User: The target is a helix-turn-helix protein from Bacteroidota: MKREELLRSREYWLMKIQNGIFNLTEQYIKNNNLNKTQLAVELGVTREYISDVLNGDFDDKISKLVYLSLAMNKVPVVSYIDMNECLSNDAVDGGAK

The starting nanobody is: EVQLVESGGGLVQPGGSLRLSCAASGGTLSYYTIGWFRQAPGKEREFVAAINEILGGTAYADSVKGRFTISADNSKNTAYLQMNSLKPEDTAVYYCAKIYRIRNYDWGQGTLVTVSS

Modelled complex:
């Protein structure tokens, strides 16, 4: 897939966001010596819910993303970049090749 | 400061049912993970069930899946544990807990459930 096609795709940017909460969750589990079952208990959700996050498959309400971030002691920050700047500048394209 | 009061414990025959209640004052239960735990004599406190209404989820210990159901009524600021098909090994003091900022628990005083012939 060409770089421009990738950067214009909804799936690429969704995956970048999903990877964010995946990485946060994975790091939180490791740093606190937890497992998926223990985290699920603490959050009051199923193991399957945690597994979806850890498979990079989180696609739920923004309010839940914020809740999860804060529960794991991180502040979510969202910013937007002009598409033309993204296309012309490798530093802001999320590592597209 | 949230105060949690459990009720609904008692003596029941094997195969019977009970519903436990966890009423909260001084805070809103639906903002937190609310859990039920139990402690049999001489044993450590063990997880039973939890609910998080913000995340829209529940969790259950394997030993109670299919028999117990956790729920909440926000208008009464109360969580419930419906316990069906009770067994003698379910005999314990049941505690409600508010789980604050993962790994931080506020506990109720407990309610005794005895399952015996």
């Amino acid at each position: 897939m060409k770089r421009e096609e990738l950067l214009r795709s909804r799936e690429y940017w969704l995956m970048k966001i999903q990877n964010g909460i995946f990485n946060l969750t994975e790091q939180y589990i490791k740093n606190n010596n937890l497992n998926k079952t223990q985290l699920a208990v603490e959050l009051g959700v199923t193991r399957e819910y945690i597994s979806d996050v850890l498979n990079g498959d989180f696609d739920d309400k923004i309010s839940k993303l914020v809740y999860l971030s804060l529960a794991m002691n991180k502040v979510p920050v969202v910013s937007y970049i002009d598409m033309n700047e993204c296309l012309s500048n490798d530093a802001v394209d999320g590592g597209a090749k | 400061e949230v105060q949690l009061v459990e009720s609904g414990g008692g003596l029941v025959q094997p195969g019977g049912s009970l519903r436990l209640s966890c009423a909260a004052s001084g805070g809103t239960l639906s903002y937190y993970t609310i859990g039920w735990f139990r402690q049999a004599p001489g044993k450590e406190r063990e997880f039973v069930a939890a609910i998080n209404e913000i995340l829209g989820g529940t969790a259950y210990a394997d030993s109670v899946k299919g028999r117990f159901t956790i729920s909440a009524d926000n208008s009464k600021n109360t969580a419930y544990l419906q316990m069906n098909s009770l067994k003698p090994e379910d005999t314990a003091v049941y505690y409600c807990a508010k789980i604050y900022r993962i790994r931080n628990y506020d506990w109720g005083q407990g309610t005794l459930v005895t399952v015996s012939s």

Where do they meet?

Model: Mainly around target E42 and L43, the following G44–T46 loop, and the helix bearing K64, Y67 and L68. The binder's CDR2 lies along that loop and helix, while CDR3 reaches toward target Y28, N32 and L34. Numbering runs sequentially along each chain. All structures and binding changes here are computed, not measured.

User: How does the binder variant Y31→Q, R101→T, I102→Y fare against the starting design?

Model: It is predicted to fare better and becomes the parent. In CDR3, I102 lay against target Y28, E42, L43 and A71. Y102 instead rests on target L34, Q38 and V41, and its backbone hydrogen-bonds to E42. Binder positions 31 and 101 stay peripheral, and R103 loses its packing against target N32. The ring may suit its new patch, but no mutation is isolated.

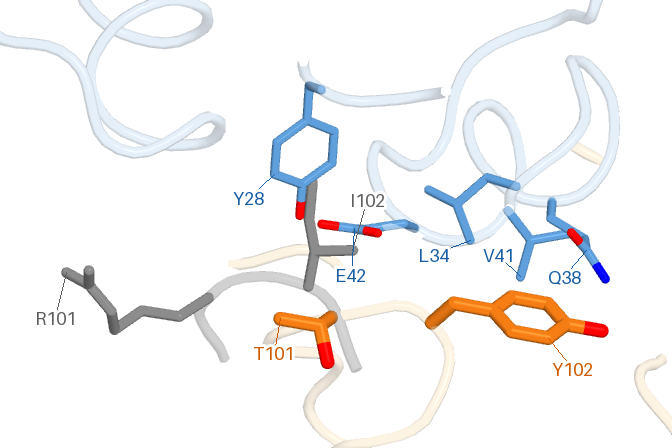
I102→Y and R101→T near target Y28, L34, Q38, V41 and E42, with old side chains gray, new ones orange and target residues blue. Here and below, any dashes link polar atoms that lie close in one sampled model; the text goes by what most predictions agree on, which may be fewer bonds.

User: Do T33→W, Y100→E and R103→G help or harm binding?

Model: They harm predicted binding badly, leaving no reliable pose. In CDR1, T33 hydrogen-bonds to the backbone of target E42 and L43, where tryptophan may be too bulky. Binder Y100 and R103 only brush the target, though a glutamate at 100 could repel target E42.

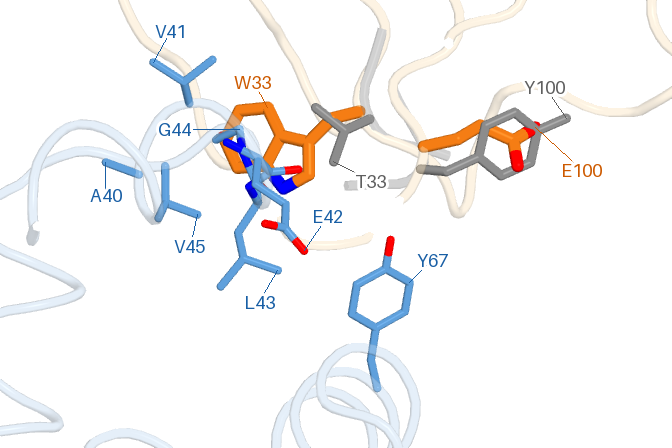
T33→W and Y100→E on the parent's pose, near target E42, L43 and Y67.

User: Does the I51→T, I54→W variant gain or lose affinity?

Model: It loses much predicted affinity and has no convincing placement. Both sit in CDR2, where I54 leans on target Y67 and I51 only grazes target G44. Either mutation might disturb the loop's fit.

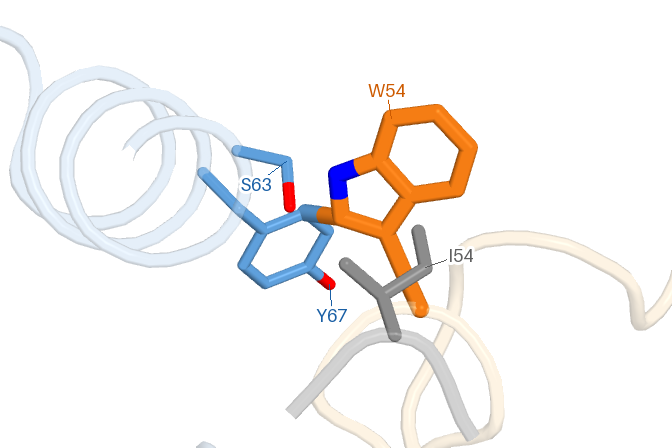
I54→W beside target S63 and Y67.

User: How does A50→S, N52→Q, Y102→N compare with the parent?

Model: Far worse in the model, which cannot dock it with confidence. Binder N52 hydrogen-bonds to target Y67 and the backbone of L43 and G44, and glutamine's extra length may misplace the amide. The ring at binder 102 also disappears, while A50 had little contact to lose.

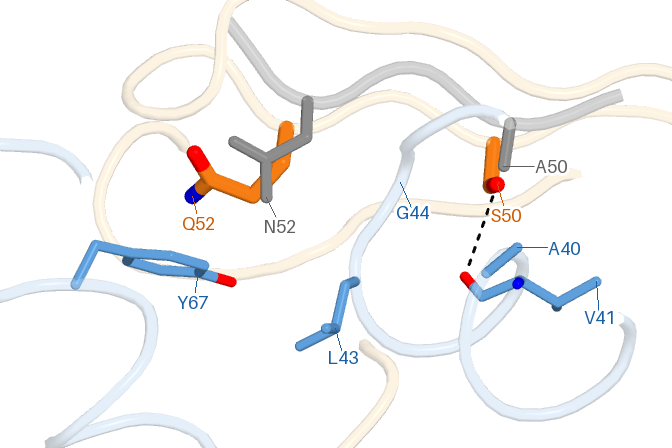
N52→Q and A50→S near target V41, L43, G44 and Y67.

User: Do Q31→M, I54→L and T101→A help or harm?

Model: They are predicted to harm greatly, and the pose becomes uncertain. Binder Q31 and T101 are marginal, so only I54 has a firm contact, with target Y67. Its exact shape may matter, but the contacts don't settle the cause.

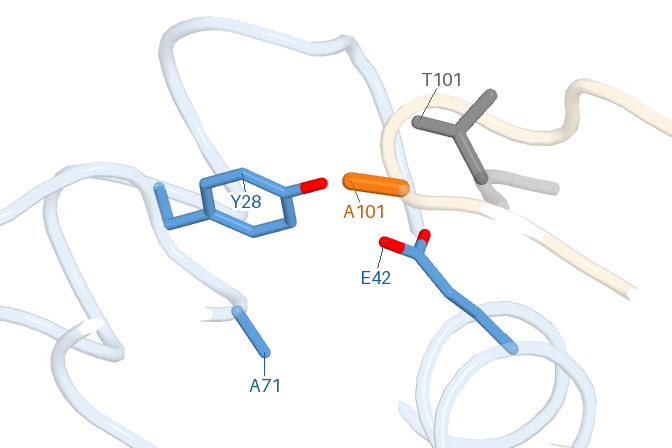
T101→A on the parent's pose, near target Y28, E42 and A71.

User: Is affinity gained or lost with T33→F, L55→E and A59→T?

Model: Expected affinity drops sharply, with no dependable pose. In CDR2, L55 nestles among target L43, V45, K64, Y67 and L68, a largely hydrophobic site where burying a charge is probably costly. Phenylalanine also removes binder T33's hydroxyl, while A59 merely skirts the target.

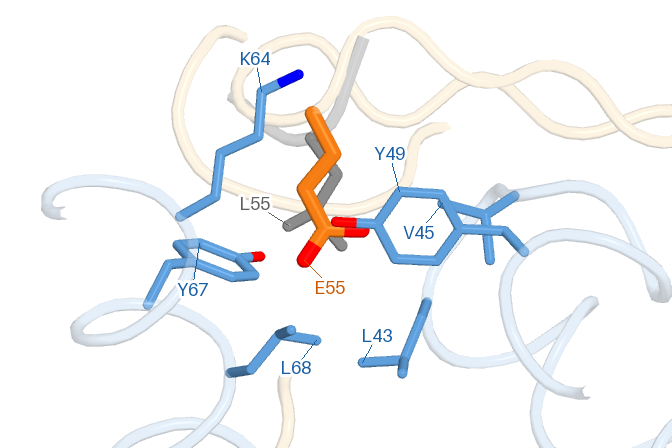
L55→E on the parent's pose, among target L43, V45, K64, Y67 and L68.

User: How does Y32→S, T58→S fare?

Model: Better, by prediction, and it becomes the parent. Binder S58 keeps threonine's backbone hydrogen bonds to target G44 and T46, which need no particular side chain. S32, like the tyrosine, only skims target Y67. Binder R103 regains a hydrogen bond to target N32's backbone, so the benefit may be indirect.

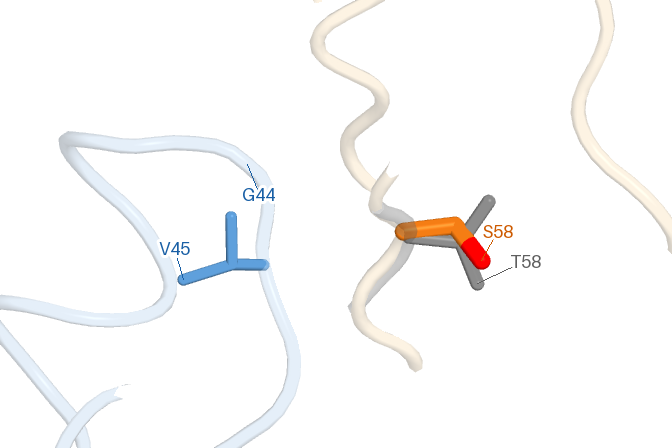
T58→S beside target G44 and V45.

User: Tell me plainly whether S30→I, N52→S and Y102→V help or harm.

Model: They harm modelled binding severely, and no trustworthy pose emerges. Binder S30 has no lasting contact. Serine may be too short for N52's bonds to target L43 and Y67, and valine offers less surface than tyrosine to target L34, Q38 and V41.

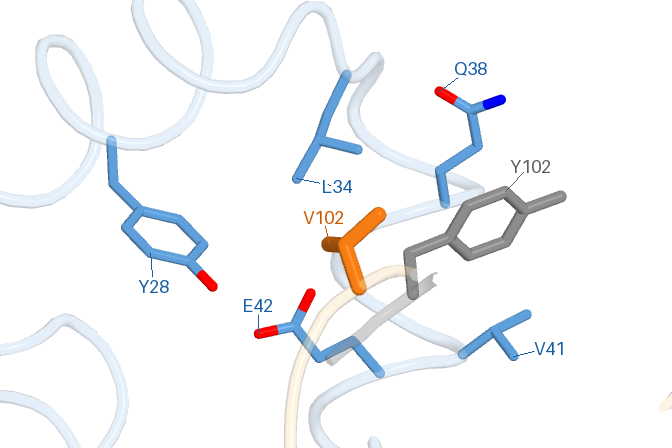
Y102→V on the parent's pose, near target L34, Q38, V41 and E42.

User: Does G57→S with R103→G gain or lose affinity?

Model: It loses heavily in the prediction, without a settled pose. Glycine at binder 103 cannot make arginine's bond to target N32. Binder G57 lies near target G44 and V45, and may permit a CDR2 backbone shape that serine resists.

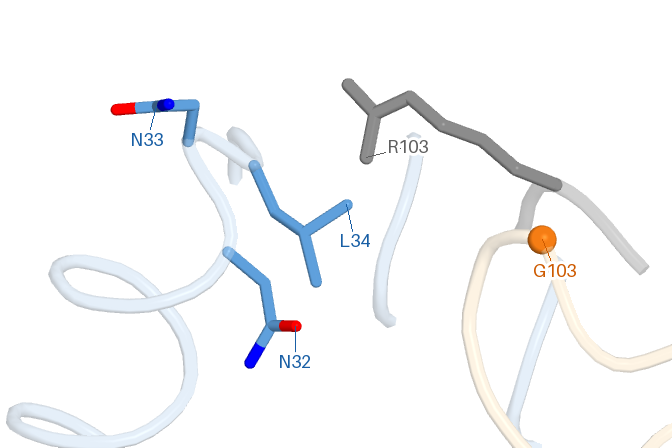
R103→G near target N32, N33 and L34.

User: How does I51→L, A59→R compare with the parent?

Model: It is predicted to fare far worse and cannot be placed reliably. Both binder residues only fringe the target around G44. Arginine might crowd that loop, but the contacts explain little.

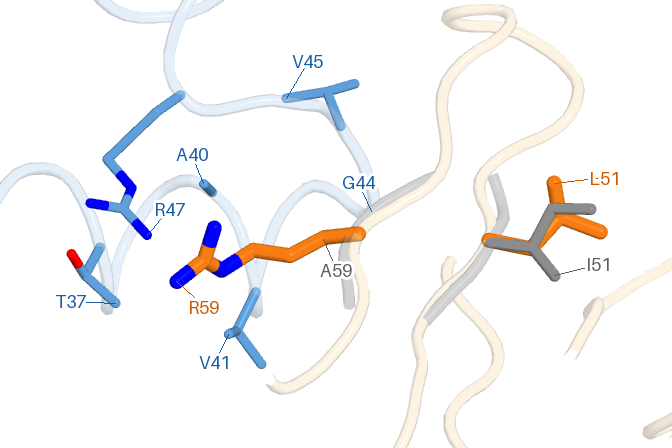
A59→R and I51→L near target A40, G44, V45 and R47.

User: Do T33→L and R103→Q help or harm?

Model: They do major harm to computed binding, leaving the pose unresolved. Like tryptophan and phenylalanine, leucine at binder 33 adds bulk and lacks a hydroxyl for the backbone of target E42 and L43. Glutamine also shortens binder 103's reach toward target N32.

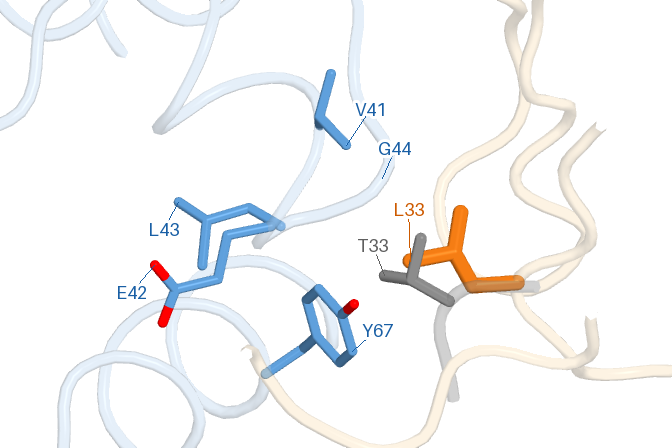
T33→L near target E42, L43 and G44.

User: Does N52→F, S58→N, Y102→H gain or lose affinity?

Model: It loses a great deal of predicted affinity and finds no credible pose. Phenylalanine's ring cannot replace binder N52's side-chain hydrogen bonds, and histidine is smaller and more polar against target L34 and V41. Binder 58 bonds through its backbone, so its part is less clear.

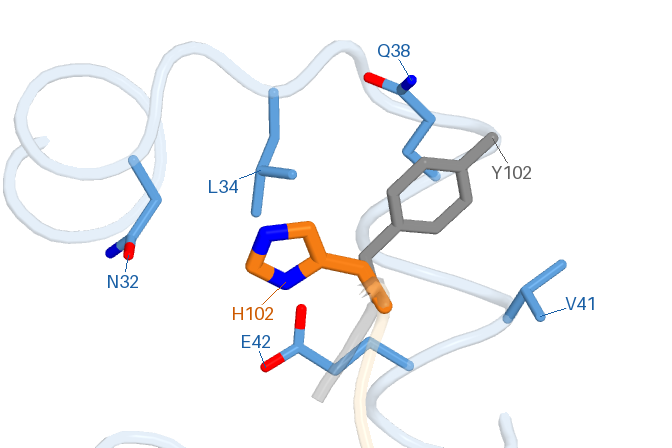
Y102→H near target L34, Q38, V41 and E42.

User: How does R103→Q fare alone?

Model: Worse in the prediction, though it still docks. Q103 loses the bond to target N32 and makes no regular contact. Binder Y102 leaves target Q38 and V41 to bond with and rest against N32, while binder N52 adds packing against target L43. Arginine's reach seems to help position CDR3. This milder loss suggests T33→L contributed to the earlier pair's collapse.

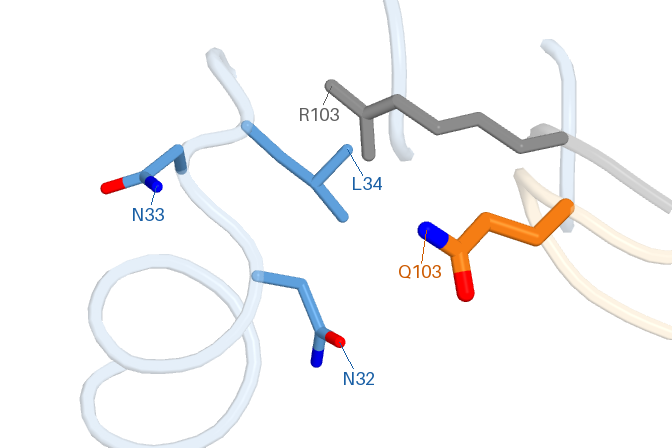
R103→Q near target N32, N33 and L34.

User: Do N52→T and S58→G help or harm?

Model: They harm predicted binding greatly, with no clear pose. Threonine lacks binder N52's amide for bridging target L43 and Y67, and glycine may loosen the backbone that pairs with target G44 and T46.

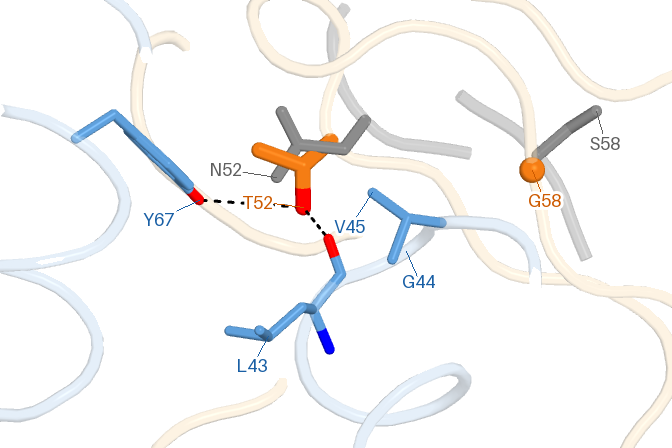
N52→T and S58→G near target L43, G44, V45 and Y67.

User: Is affinity gained or lost with N52→S and Y100→R?

Model: Modelled affinity falls steeply, and the placement is unreliable. Binder Y100 only brushes target E42, and arginine's complementary charge brings no rescue. Losing N52's hydrogen bonds is the likelier cause.

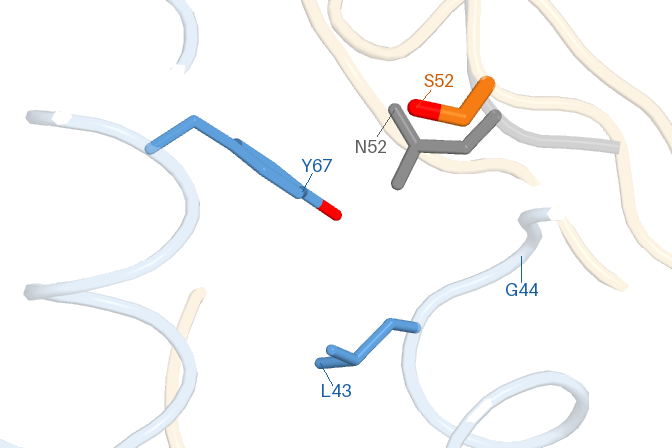
N52→S near target L43, G44 and Y67.

User: How does I51→L fare by itself?

Model: Far worse in the model, with no secure pose. Its slight contact with target G44 doesn't explain that. Isoleucine may support CDR2 from within, which would also fit the loss in the I51→T variant. This mutation alone could account for the earlier result with A59→R.

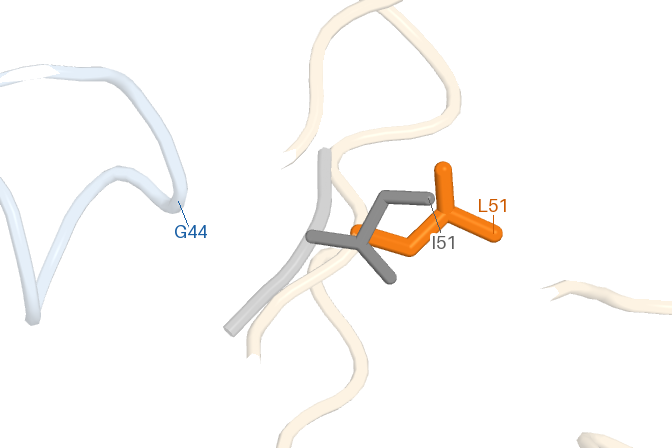
I51→L near target G44.

User: Does Y105→M help or harm?

Model: It helps predicted binding and is carried forward. Binder Y105 bonded to target E42 in the starting design, but neither the parent's tyrosine nor the methionine keeps a consistent contact. Any effect is presumably indirect, perhaps through CDR3's shape.

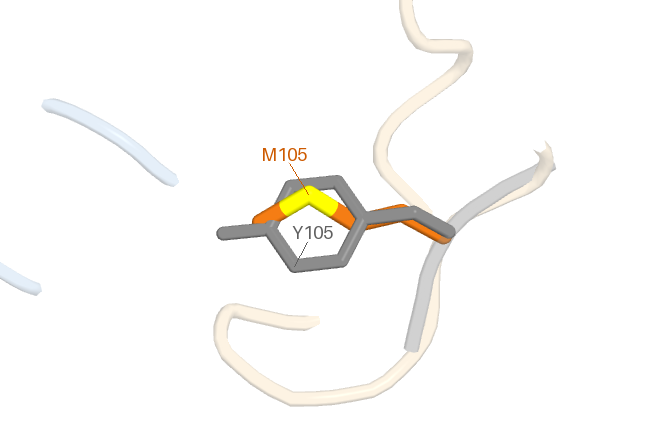
Y105→M, with no target residue close enough to be drawn.

User: Which design is best overall?

Model: The one carrying Y31→Q, Y32→S, T58→S, R101→T, I102→Y and Y105→M. It is predicted to bind far better than the start, with moderate confidence in the interface. Its Q31 backbone bonds to target Y67, and its R103 to the backbone of target N32 and N33.

Its sequence is: EVQLVESGGGLVQPGGSLRLSCAASGGTLSQSTIGWFRQAPGKEREFVAAINEILGGSAYADSVKGRFTISADNSKNTAYLQMNSLKPEDTAVYYCAKIYTYRNMDWGQGTLVTVSS

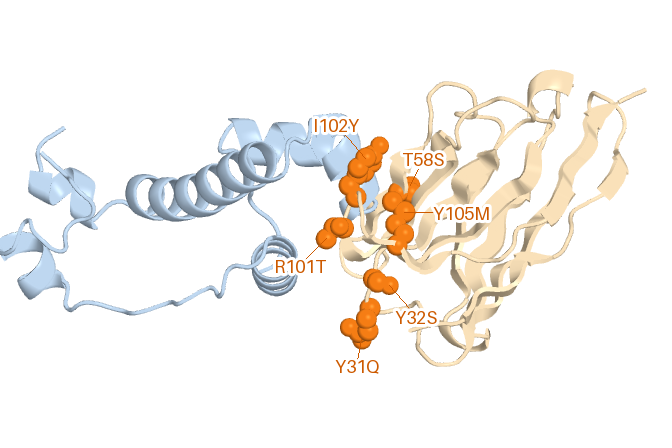
The final complex, with the target pale blue, the binder pale orange and side chains that differ from the start as orange spheres.

User: What does this target want from a binder?

Model: The predictions favor compact polar residues against the exposed backbone of target E42–G44: binder T33 with its hydroxyl, and N52 with an amide that also reaches target Y67. Binder S58 pairs backbone to backbone with target G44 and T46. Aliphatic I54 and L55 cover target Y67 and its hydrophobic neighbors. In CDR3, they favor tyrosine at 102 over target L34, Q38 and V41, and a long hydrogen-bond donor, arginine, at 103.

They disfavor bulk at binder 33, replacing N52, charge at 55 and smaller substitutes for Y102, though those mutations always came with others. The most direct cautions are I51→L and R103→Q, each predicted to weaken binding alone. Even a residue with little target contact, such as I51, can be worth keeping.